# Design review: a minibinder against arachnid bursicon beta

Target, bursicon beta from Arachnida: MPSNSKKPSLIWWWSILTLSLAYCREHNEQDEELAQVVAKGSEAVCETLPSTIQVAKEEYDDLGNVVRSCEGTIGVTKCEGTCNSQIQPSVVTPTGFLKECHCCRETWMRQREILLTDCYTQDGKRIFGQQGTMVIHLKEPEACACHKCGL

Starting binder, 92 residues: NTYKLDKKNQAKDKNGNLITVVLQKDEDDDDIVVLKVFMLKKGKFPGDAEVVYETEIDLKDDDKDEEEFEFEFDGEKYKIIVDKDGNVKIEQ

Predicted structure:
Amino acid sequence: MPSNSKKPSLIWWWSILTLSLAYCREHNEQDEELAQVVAKGSEAVCETLPSTIQVAKEEYDDLGNVVRSCEGTIGVTKCEGTCNSQIQPSVVTPTGFLKECHCCRETWMRQREILLTDCYTQDGKRIFGQQGTMVIHLKEPEACACHKCGL
Amino acid sequence: NTYKLDKKNQAKDKNGNLITVVLQKDEDDDDIVVLKVFMLKKGKFPGDAEVVYETEIDLKDDDKDEEEFEFEFDGEKYKIIVDKDGNVKIEQ
């Protein structure tokens, strides 16, 4: 894949497309080794796993000034694993290839309400009471599986 | 047991769970306040608190000095008592 170099402006566009396609690519020695590793990792499968993230949220007034900033550390879920992919020559497709590309991703998302209990003024002073908490919403994977990429 | 919320809007119950009661004004009706109860089990991150109870309070109802709400968590019964000033007590 691209040892893309010093000026990647056109390559940024290709890189977005090729990141998805790069996992489906084969046809050089390094691609063969990567494909072999992915094949060996297919039994590790796509899992829903625990993870920890830092969350910060700012609240603004009608003038765009920060009224408060709240933060917290939360446990979430993530999708992690390997999925099978292949690309083979084809005489019936316009591209000359038939591609099967699978990504470890969510089957279902669930929405959570998250309580942030560490809220601060713009000056960094701690806020207490009801304004010292903030409820935010986030979505996290409920189940994960191998799905076709690009959805 | 009777608990009052601390200055962080929290109370610790007899099992070590951290209870947070959030009162949020309804976006569409200034006379409605949504009450949410978050429960955090001992040893969890603060952001891992879960909503275990939610209800609405009508501020126009002047007939009662206090409103009471009940919920269960892990086999324990809890009572939330909210007065007209927005003070919250928790009974277990």
């Amino acid at each position: 894949m691209p040892s893309n170099s010093k000026k990647p402006s056109l390559i940024w566009w290709w890189s977005i497309l090729t990141l998805s396609l790069a996992y489906c690519r084969e046809h050089n020695e390094q691609d063969e080794e990567l494909a072999q590793v992915v094949a060996k990792g297919s039994e590790a499968v796509c899992e829903t796993l625990p993870s920890t993230i830092q969350v910060a949220k700012e609240e603004y007034d009608d003038l765009g000034n920060v009224v408060r900033s709240c933060e917290g550390t939360i446990g979430v879920t993530k999708c992690e694993g390997t999925c099978n992919s292949q690309i083979q020559p084809s005489v019936v497709t316009p591209t000359g290839f038939l591609k099967e590309c699978h990504c470890c991703r969510e089957t279902w998302m669930r929405q959570r309400e998250i309580l942030l209990t560490d809220c601060y003024t713009q000056d960094g002073k701690r806020i207490f009471g009801q304004q010292g908490t903030m409820v935010i919403h986030l979505k996290e994977p409920e189940a994960c599986a191998c799905h076709k990429c690009g959805l | 047991n009777t608990y009052k919320l601390d200055k962080k809007n929290q109370a610790k119950d007899k099992n070590g769970n951290l209870i947070t009661v959030v009162l949020q004004k309804d976006e569409d009706d200034d006379d409605i306040v949504v009450l949410k109860v978050f429960m955090l089990k001992k040893g969890k991150f603060p952001g891992d608190a879960e909503v275990v109870y939610e209800t609405e309070i009508d501020l126009k109802d002047d007939d009662k000095d206090e409103e009471e709400f009940e919920f269960e968590f892990d086999g324990e019964k809890y009572k939330i008592i909210v007065d007209k000033d927005g003070n919250v007590k928790i009974e277990q």

The site has three parts. The target's strand residues E113, L115 and V135 offer a largely nonpolar surface with an acid at one side, met by the binder's sheet. Target loop residues R126, F128 and G129, with the helical Q130, meet binder positions 7 to 9 and the backbone of V21 and L23. Target strand residues T73 and G75 face the binder loop around positions 45 to 48.

All structures and binding changes here are computed from modelled interfaces, and none is measured. Each variant is compared with the baseline, the best design up to that point.

## The F128 loop and the E113 surface

K8W+K36I replaces two binder lysines. K8 rests on target F128, close to the like charge of target R126, and K36 forms a salt bridge with target E113. Swapping in the pair is predicted to leave a weaker binder. The model finds no reliable pose, so the new contacts are unknown. Tryptophan may be too bulky for the loop, or isoleucine may offer too little in return for the salt bridge.

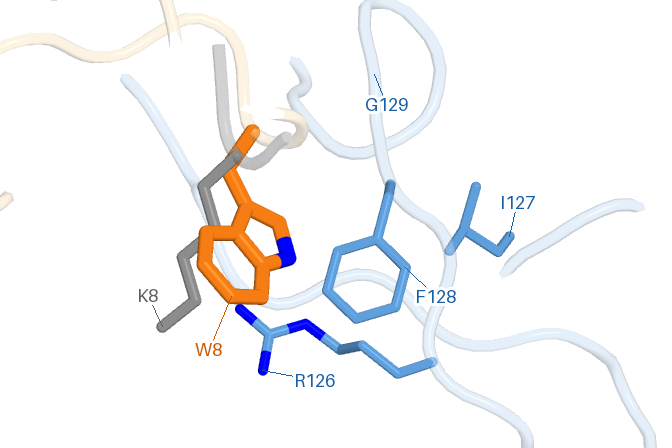
K8W near target R126, I127, F128 and G129, with the variant laid onto the earlier pose, the old side chain gray, the new one orange and target residues blue. In every panel, a dashed line is a polar contact in that particular model; the text counts only contacts that most of the models share.

K7M+K36Y gives up the same salt bridge and also changes binder K7, which lies against target F128 and makes a backbone hydrogen bond with target G129. Next to the baseline, this variant is predicted to bind far better. M7 keeps the backbone bond, and Y36 packs against target V135. Binder N9 gains packing on target Q130 and a hydrogen bond to T133, while binder Q24 now bonds to the backbone of target V135. The binder's G47 and D48 lose their bonds to target T73 and G75. An aromatic ring plausibly suits the nonpolar V135 and helps seat the sheet, though the credit cannot be divided. Both mutations enter the baseline.

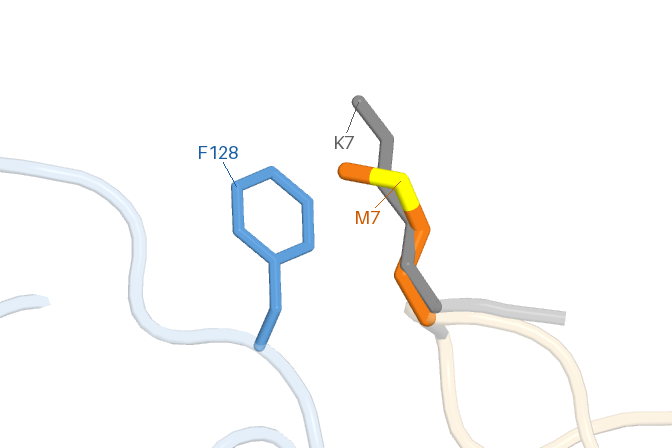
K7M beside target F128.

## The rim at G75 and the strand at V135

K8N+D48F changes binder K8, still on target F128, and D48, which now has no lasting contact. Predicted binding after these mutations is reduced. The binder adopts a different pose, with N8 packing on and hydrogen bonding to target G75, and F48 lying against target Q130 and Q131. Each has moved to the other end of the site, so the loss probably reflects the whole arrangement and says little about either side chain.

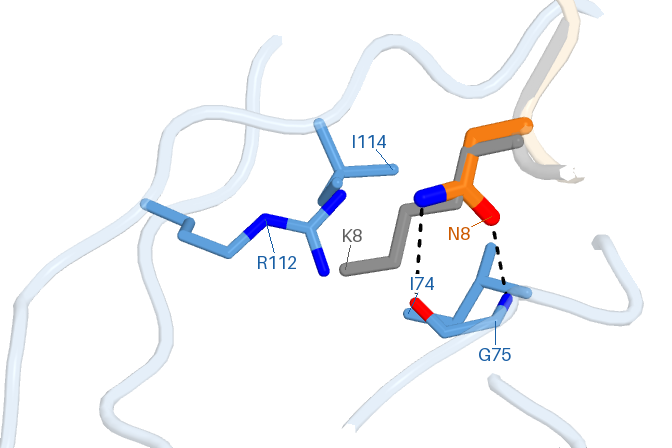
K8N with target I74, G75, R112 and I114, the old binder laid onto the new pose.

Q24H+V51I alters binder Q24, which packs on target V135 and bonds to its backbone, and binder V51, which touches target E113. The swap is expected to leave a much weaker binder. No dependable pose emerges. Histidine can form hydrogen bonds, but its rigid ring may not reach where the glutamine amide does. The larger isoleucine could also contribute.

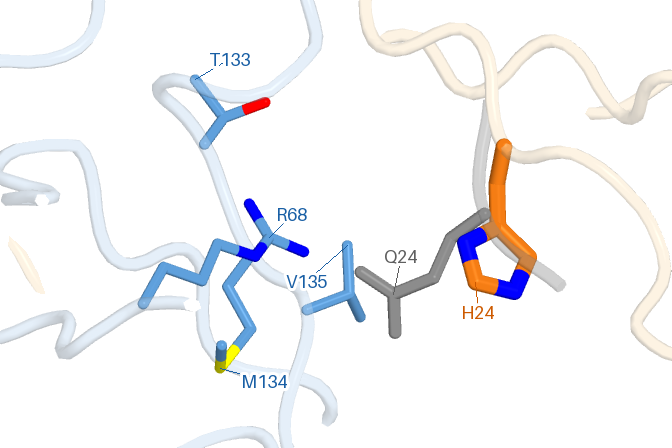
Q24H near target R68, T133, M134 and V135.

D48F+F71Y changes two binder residues that have no steady contact with the target. Against the baseline, this variant is modelled to bind better. F48 settles on target G75, binder G47 makes a backbone bond with that same glycine, and Y36 extends its packing to target E113. Glycine leaves the backbone exposed, giving a flat ring somewhere to lie. Y71 stays clear of the target, so F48 is the likelier cause, although it does not help in the different pose seen with K8N. Both mutations are carried forward.

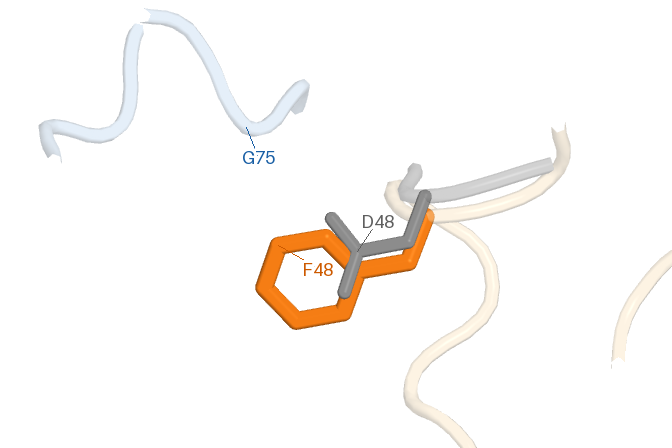
D48F beside target G75.

F45P+E54S removes the binder's F45, which packs on target T73, and E54, which sits near the like charge of target E113. Computed binding after the pair is improved. Neither P45 nor S54 holds a contact, and the backbone bond from binder G47 to target G75 disappears. With no new contact to explain the gain, relief of repulsion between the glutamates is a reasonable inference, and proline may also stiffen the loop. The baseline takes both mutations.

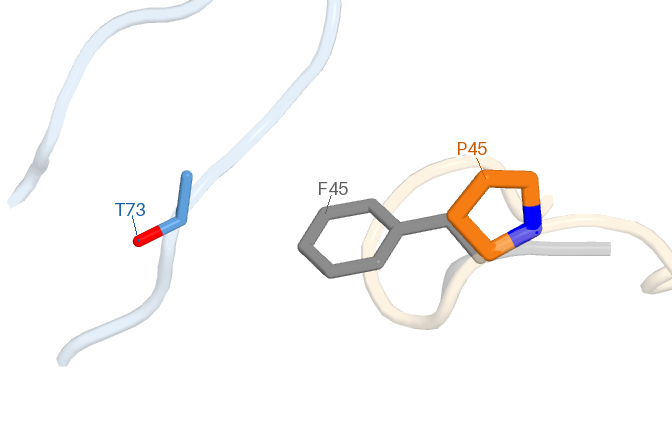
F45P near target T73.

## Beside R126

K8N+N15D again changes binder K8, which lies on target F128 and near R126, together with binder N15, which has no steady contact. Swapping these in should leave about as good a binder, by prediction. N8 only grazes target R126, F128 and T133, D15 makes no lasting contact, and binder G47 regains its backbone bond to target G75. Lost packing and relieved repulsion may cancel. The baseline is unchanged.

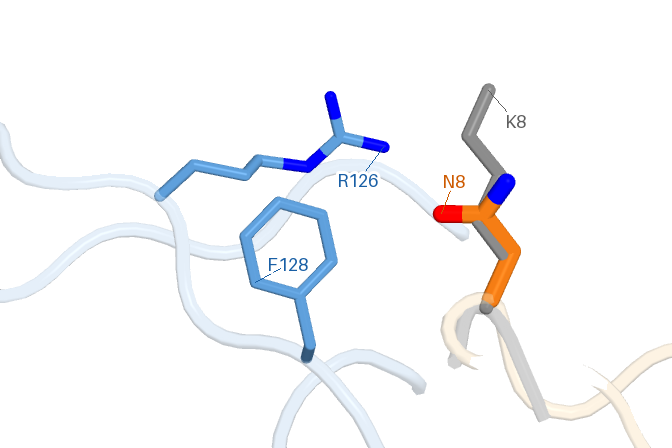
K8N, from the variant with N15D, near target R126 and F128.

T2V+K8N pairs the same lysine mutation with one at binder T2, a strand residue that does not engage the target. Next to the baseline, this variant is predicted to bind about equally well. N8 brushes the same residues, V2 stays out of contact, and the G47 bond returns again. Similar results with different partners suggest that K8 is dispensable in this baseline, even though K8N accompanied a changed pose earlier. Neither mutation is kept.

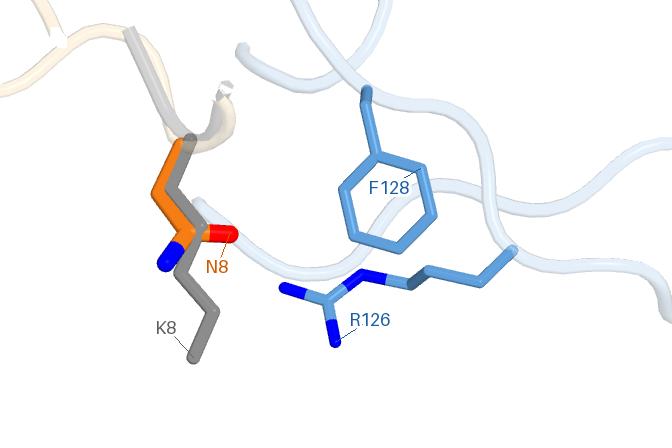
K8N, from the variant with T2V, near target R126 and F128.

## Contacts along V135, G75 and L115

Q24F+F48V replaces the binder glutamine bonded to target V135 and the binder ring lying on target G75. Predicted binding after these mutations is sharply reduced. The model cannot place the binder with confidence. Phenylalanine has no side-chain group that can bond to the V135 backbone, and valine would cover less of G75, so either change could be responsible.

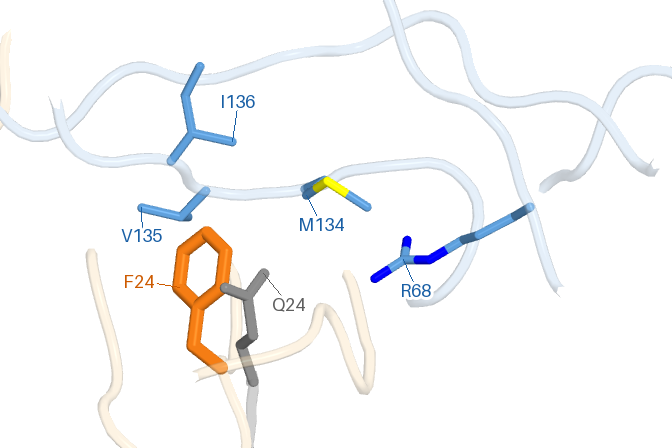
Q24F near target R68, M134, V135 and I136, with the variant laid onto the earlier pose.

G47R+F48Q changes binder G47, in slight contact with target T73, I74 and G75, along with F48 on G75. The swap is expected to leave a much weaker binder. The pose shifts, R47 forms a salt bridge with target E113, and Q48 has no steady partner. Binder K8 also moves away from target R126. Those more favorable charge arrangements apparently cannot make up for the lost ring packing or for a loop that may need glycine's flexibility.

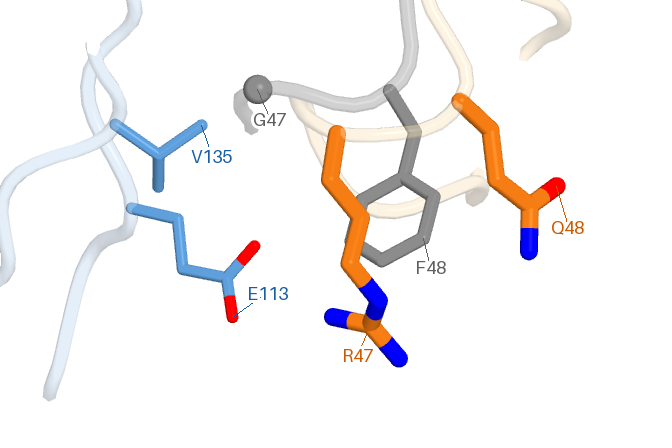
G47R+F48Q with target E113 and V135, the old binder laid onto the new pose.

T20D+Q24K mutates binder T20, which packs on target L115, and Q24 at target V135. Relative to the baseline, this variant is computed to bind far worse. It has no reliable pose. Aspartate would put a charge against a leucine, and lysine cannot both donate and accept hydrogen bonds as an amide does. Histidine, phenylalanine and lysine at 24 all accompany large losses, which points to a specific fit for glutamine, though each comes with a second mutation.

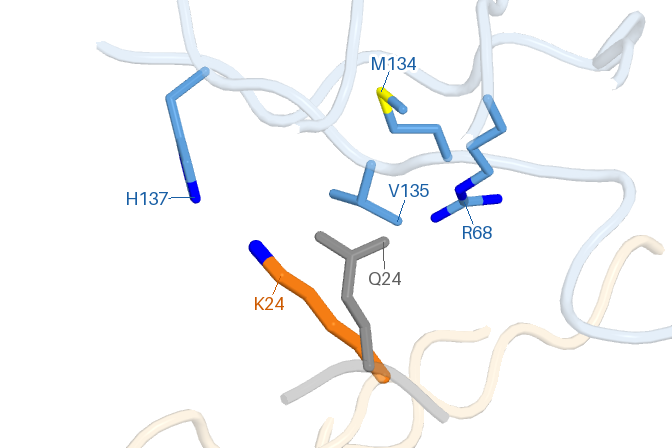
Q24K near target R68, M134, V135 and H137.

## Around E113 and Q130

P46S+V51N changes binder P46, which has no steady contact, and V51, which touches target E113. Predicted binding after the pair is essentially unchanged. N51 packs on E113 as valine does, S46 stays out of contact, and binder K8 is no longer close to target R126. Position 51 seems to accept a small polar residue, which also suggests that valine is not essential and lends some weight to Q24H as the cause of the loss in Q24H+V51I. The baseline stays as it is.

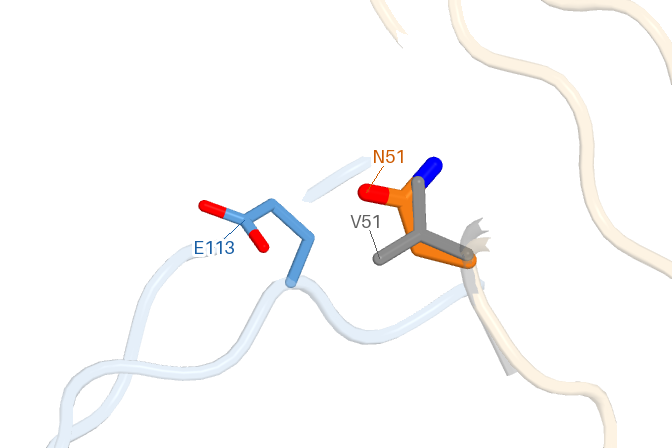
V51N beside target E113.

Y36D+F48L replaces the binder rings that pack on target E113 and V135 and on target G75. Swapping in these residues is predicted to leave a much weaker binder. No trustworthy pose is found. Aspartate would give up the tyrosine's broad surface and bring a negative charge toward E113, a plausible reason for the loss, although L48 may share the blame.

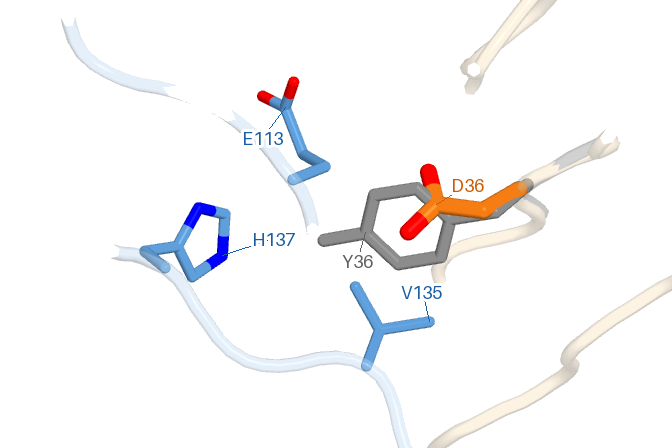
Y36D near target E113, V135 and H137, with the variant laid onto the earlier pose.

L23A+F48L changes the ring on target G75 in the same way and shortens binder L23, which packs on target Q130 and bonds to it through the backbone. Next to the baseline, this variant is modelled to bind worse. The pose shifts, A23 loses contact, and L48 only skims G75. Binder M7 loses its packing on target F128 and its bond to G129, and K8 moves away from R126. New hydrogen bonds from binder Y36 to target H137 and from the binder's V88 backbone to target Q130 do not appear to compensate. Alanine has the same backbone groups as leucine, so the larger side chain may help hold them in position.

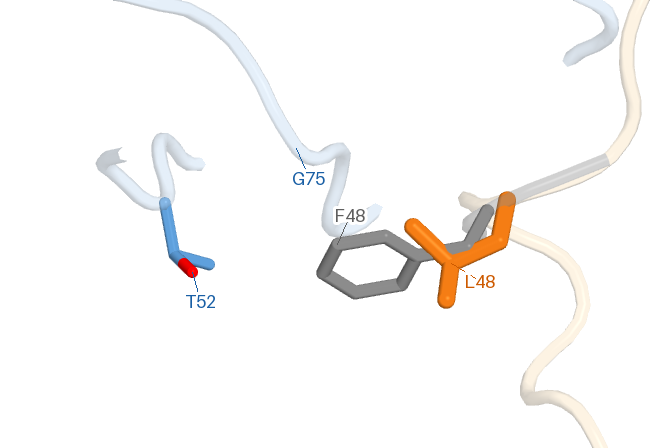
F48L near target T52 and G75.

N9A+F38Y alters binder N9, which packs on target G129 and Q130 and hydrogen bonds to Q130 and T133, and binder F38, which lies across target E113, I114, L115 and V135. Computed binding after these mutations is greatly reduced. The model again gives no dependable pose. Alanine cannot make the amide's hydrogen bonds, and tyrosine may push a hydroxyl into a snug, largely nonpolar contact. The two effects cannot be separated.

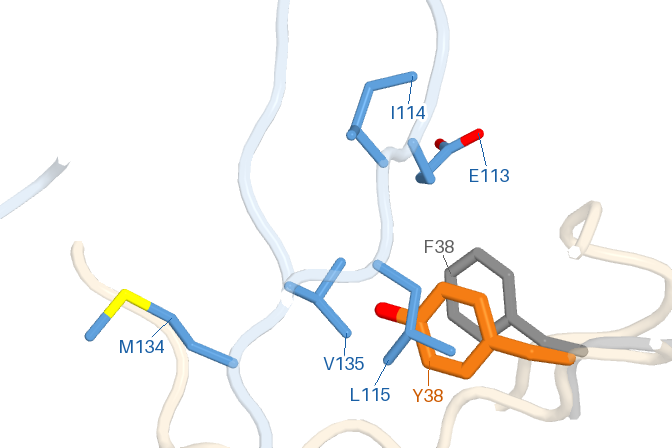
F38Y near target E113, I114, L115, M134 and V135, with the variant laid onto the earlier pose.

## The resulting design

The best design carries K7M+K36Y+F45P+D48F+E54S+F71Y: NTYKLDMKNQAKDKNGNLITVVLQKDEDDDDIVVLYVFMLKKGKPPGFAEVVYSTEIDLKDDDKDEEEFEYEFDGEKYKIIVDKDGNVKIEQ

It is predicted to bind far better than the starting design, with a confidently modelled interface. That interface includes packing of binder M7 on target F128 and a salt bridge from binder E27 to target K57, which no variant tests.

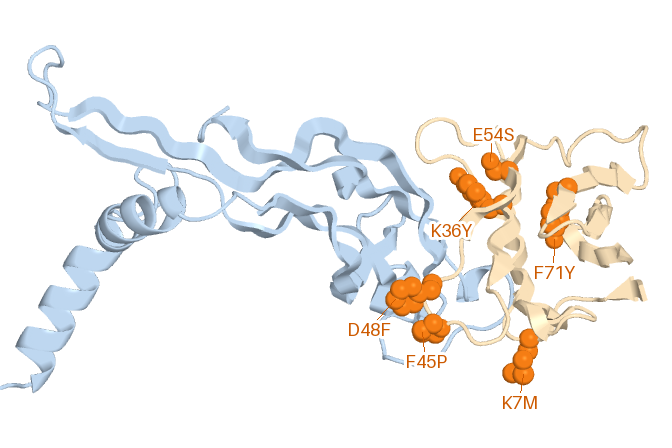
The whole final complex, with the target pale blue, the binder pale orange and the side chains that differ from the start as orange spheres.

## What this target wants

The predictions favor aromatic cover over the target's strands: binder Y36 and F38 on the E113, L115 and V135 surface, flanked by T20 and V22, and F48 on target G75. They also favor neutral amides at binder positions 9 and 24, with N9 bonding to target Q130 and T133 and Q24 to the V135 backbone. Binder M7 against target F128 and L23 against Q130 add nonpolar packing beside backbone hydrogen bonds. Binder positions 2, 8, 15, 46 and 51 tolerate some substitution. Since all mutations come in pairs, these preferences are inferences.

The predictions argue against acids near target E113 or against L115, against replacing either amide, and against smaller side chains at binder positions 23 and 48. They also discourage giving up ring packing for a salt bridge to E113, since the best design does without one.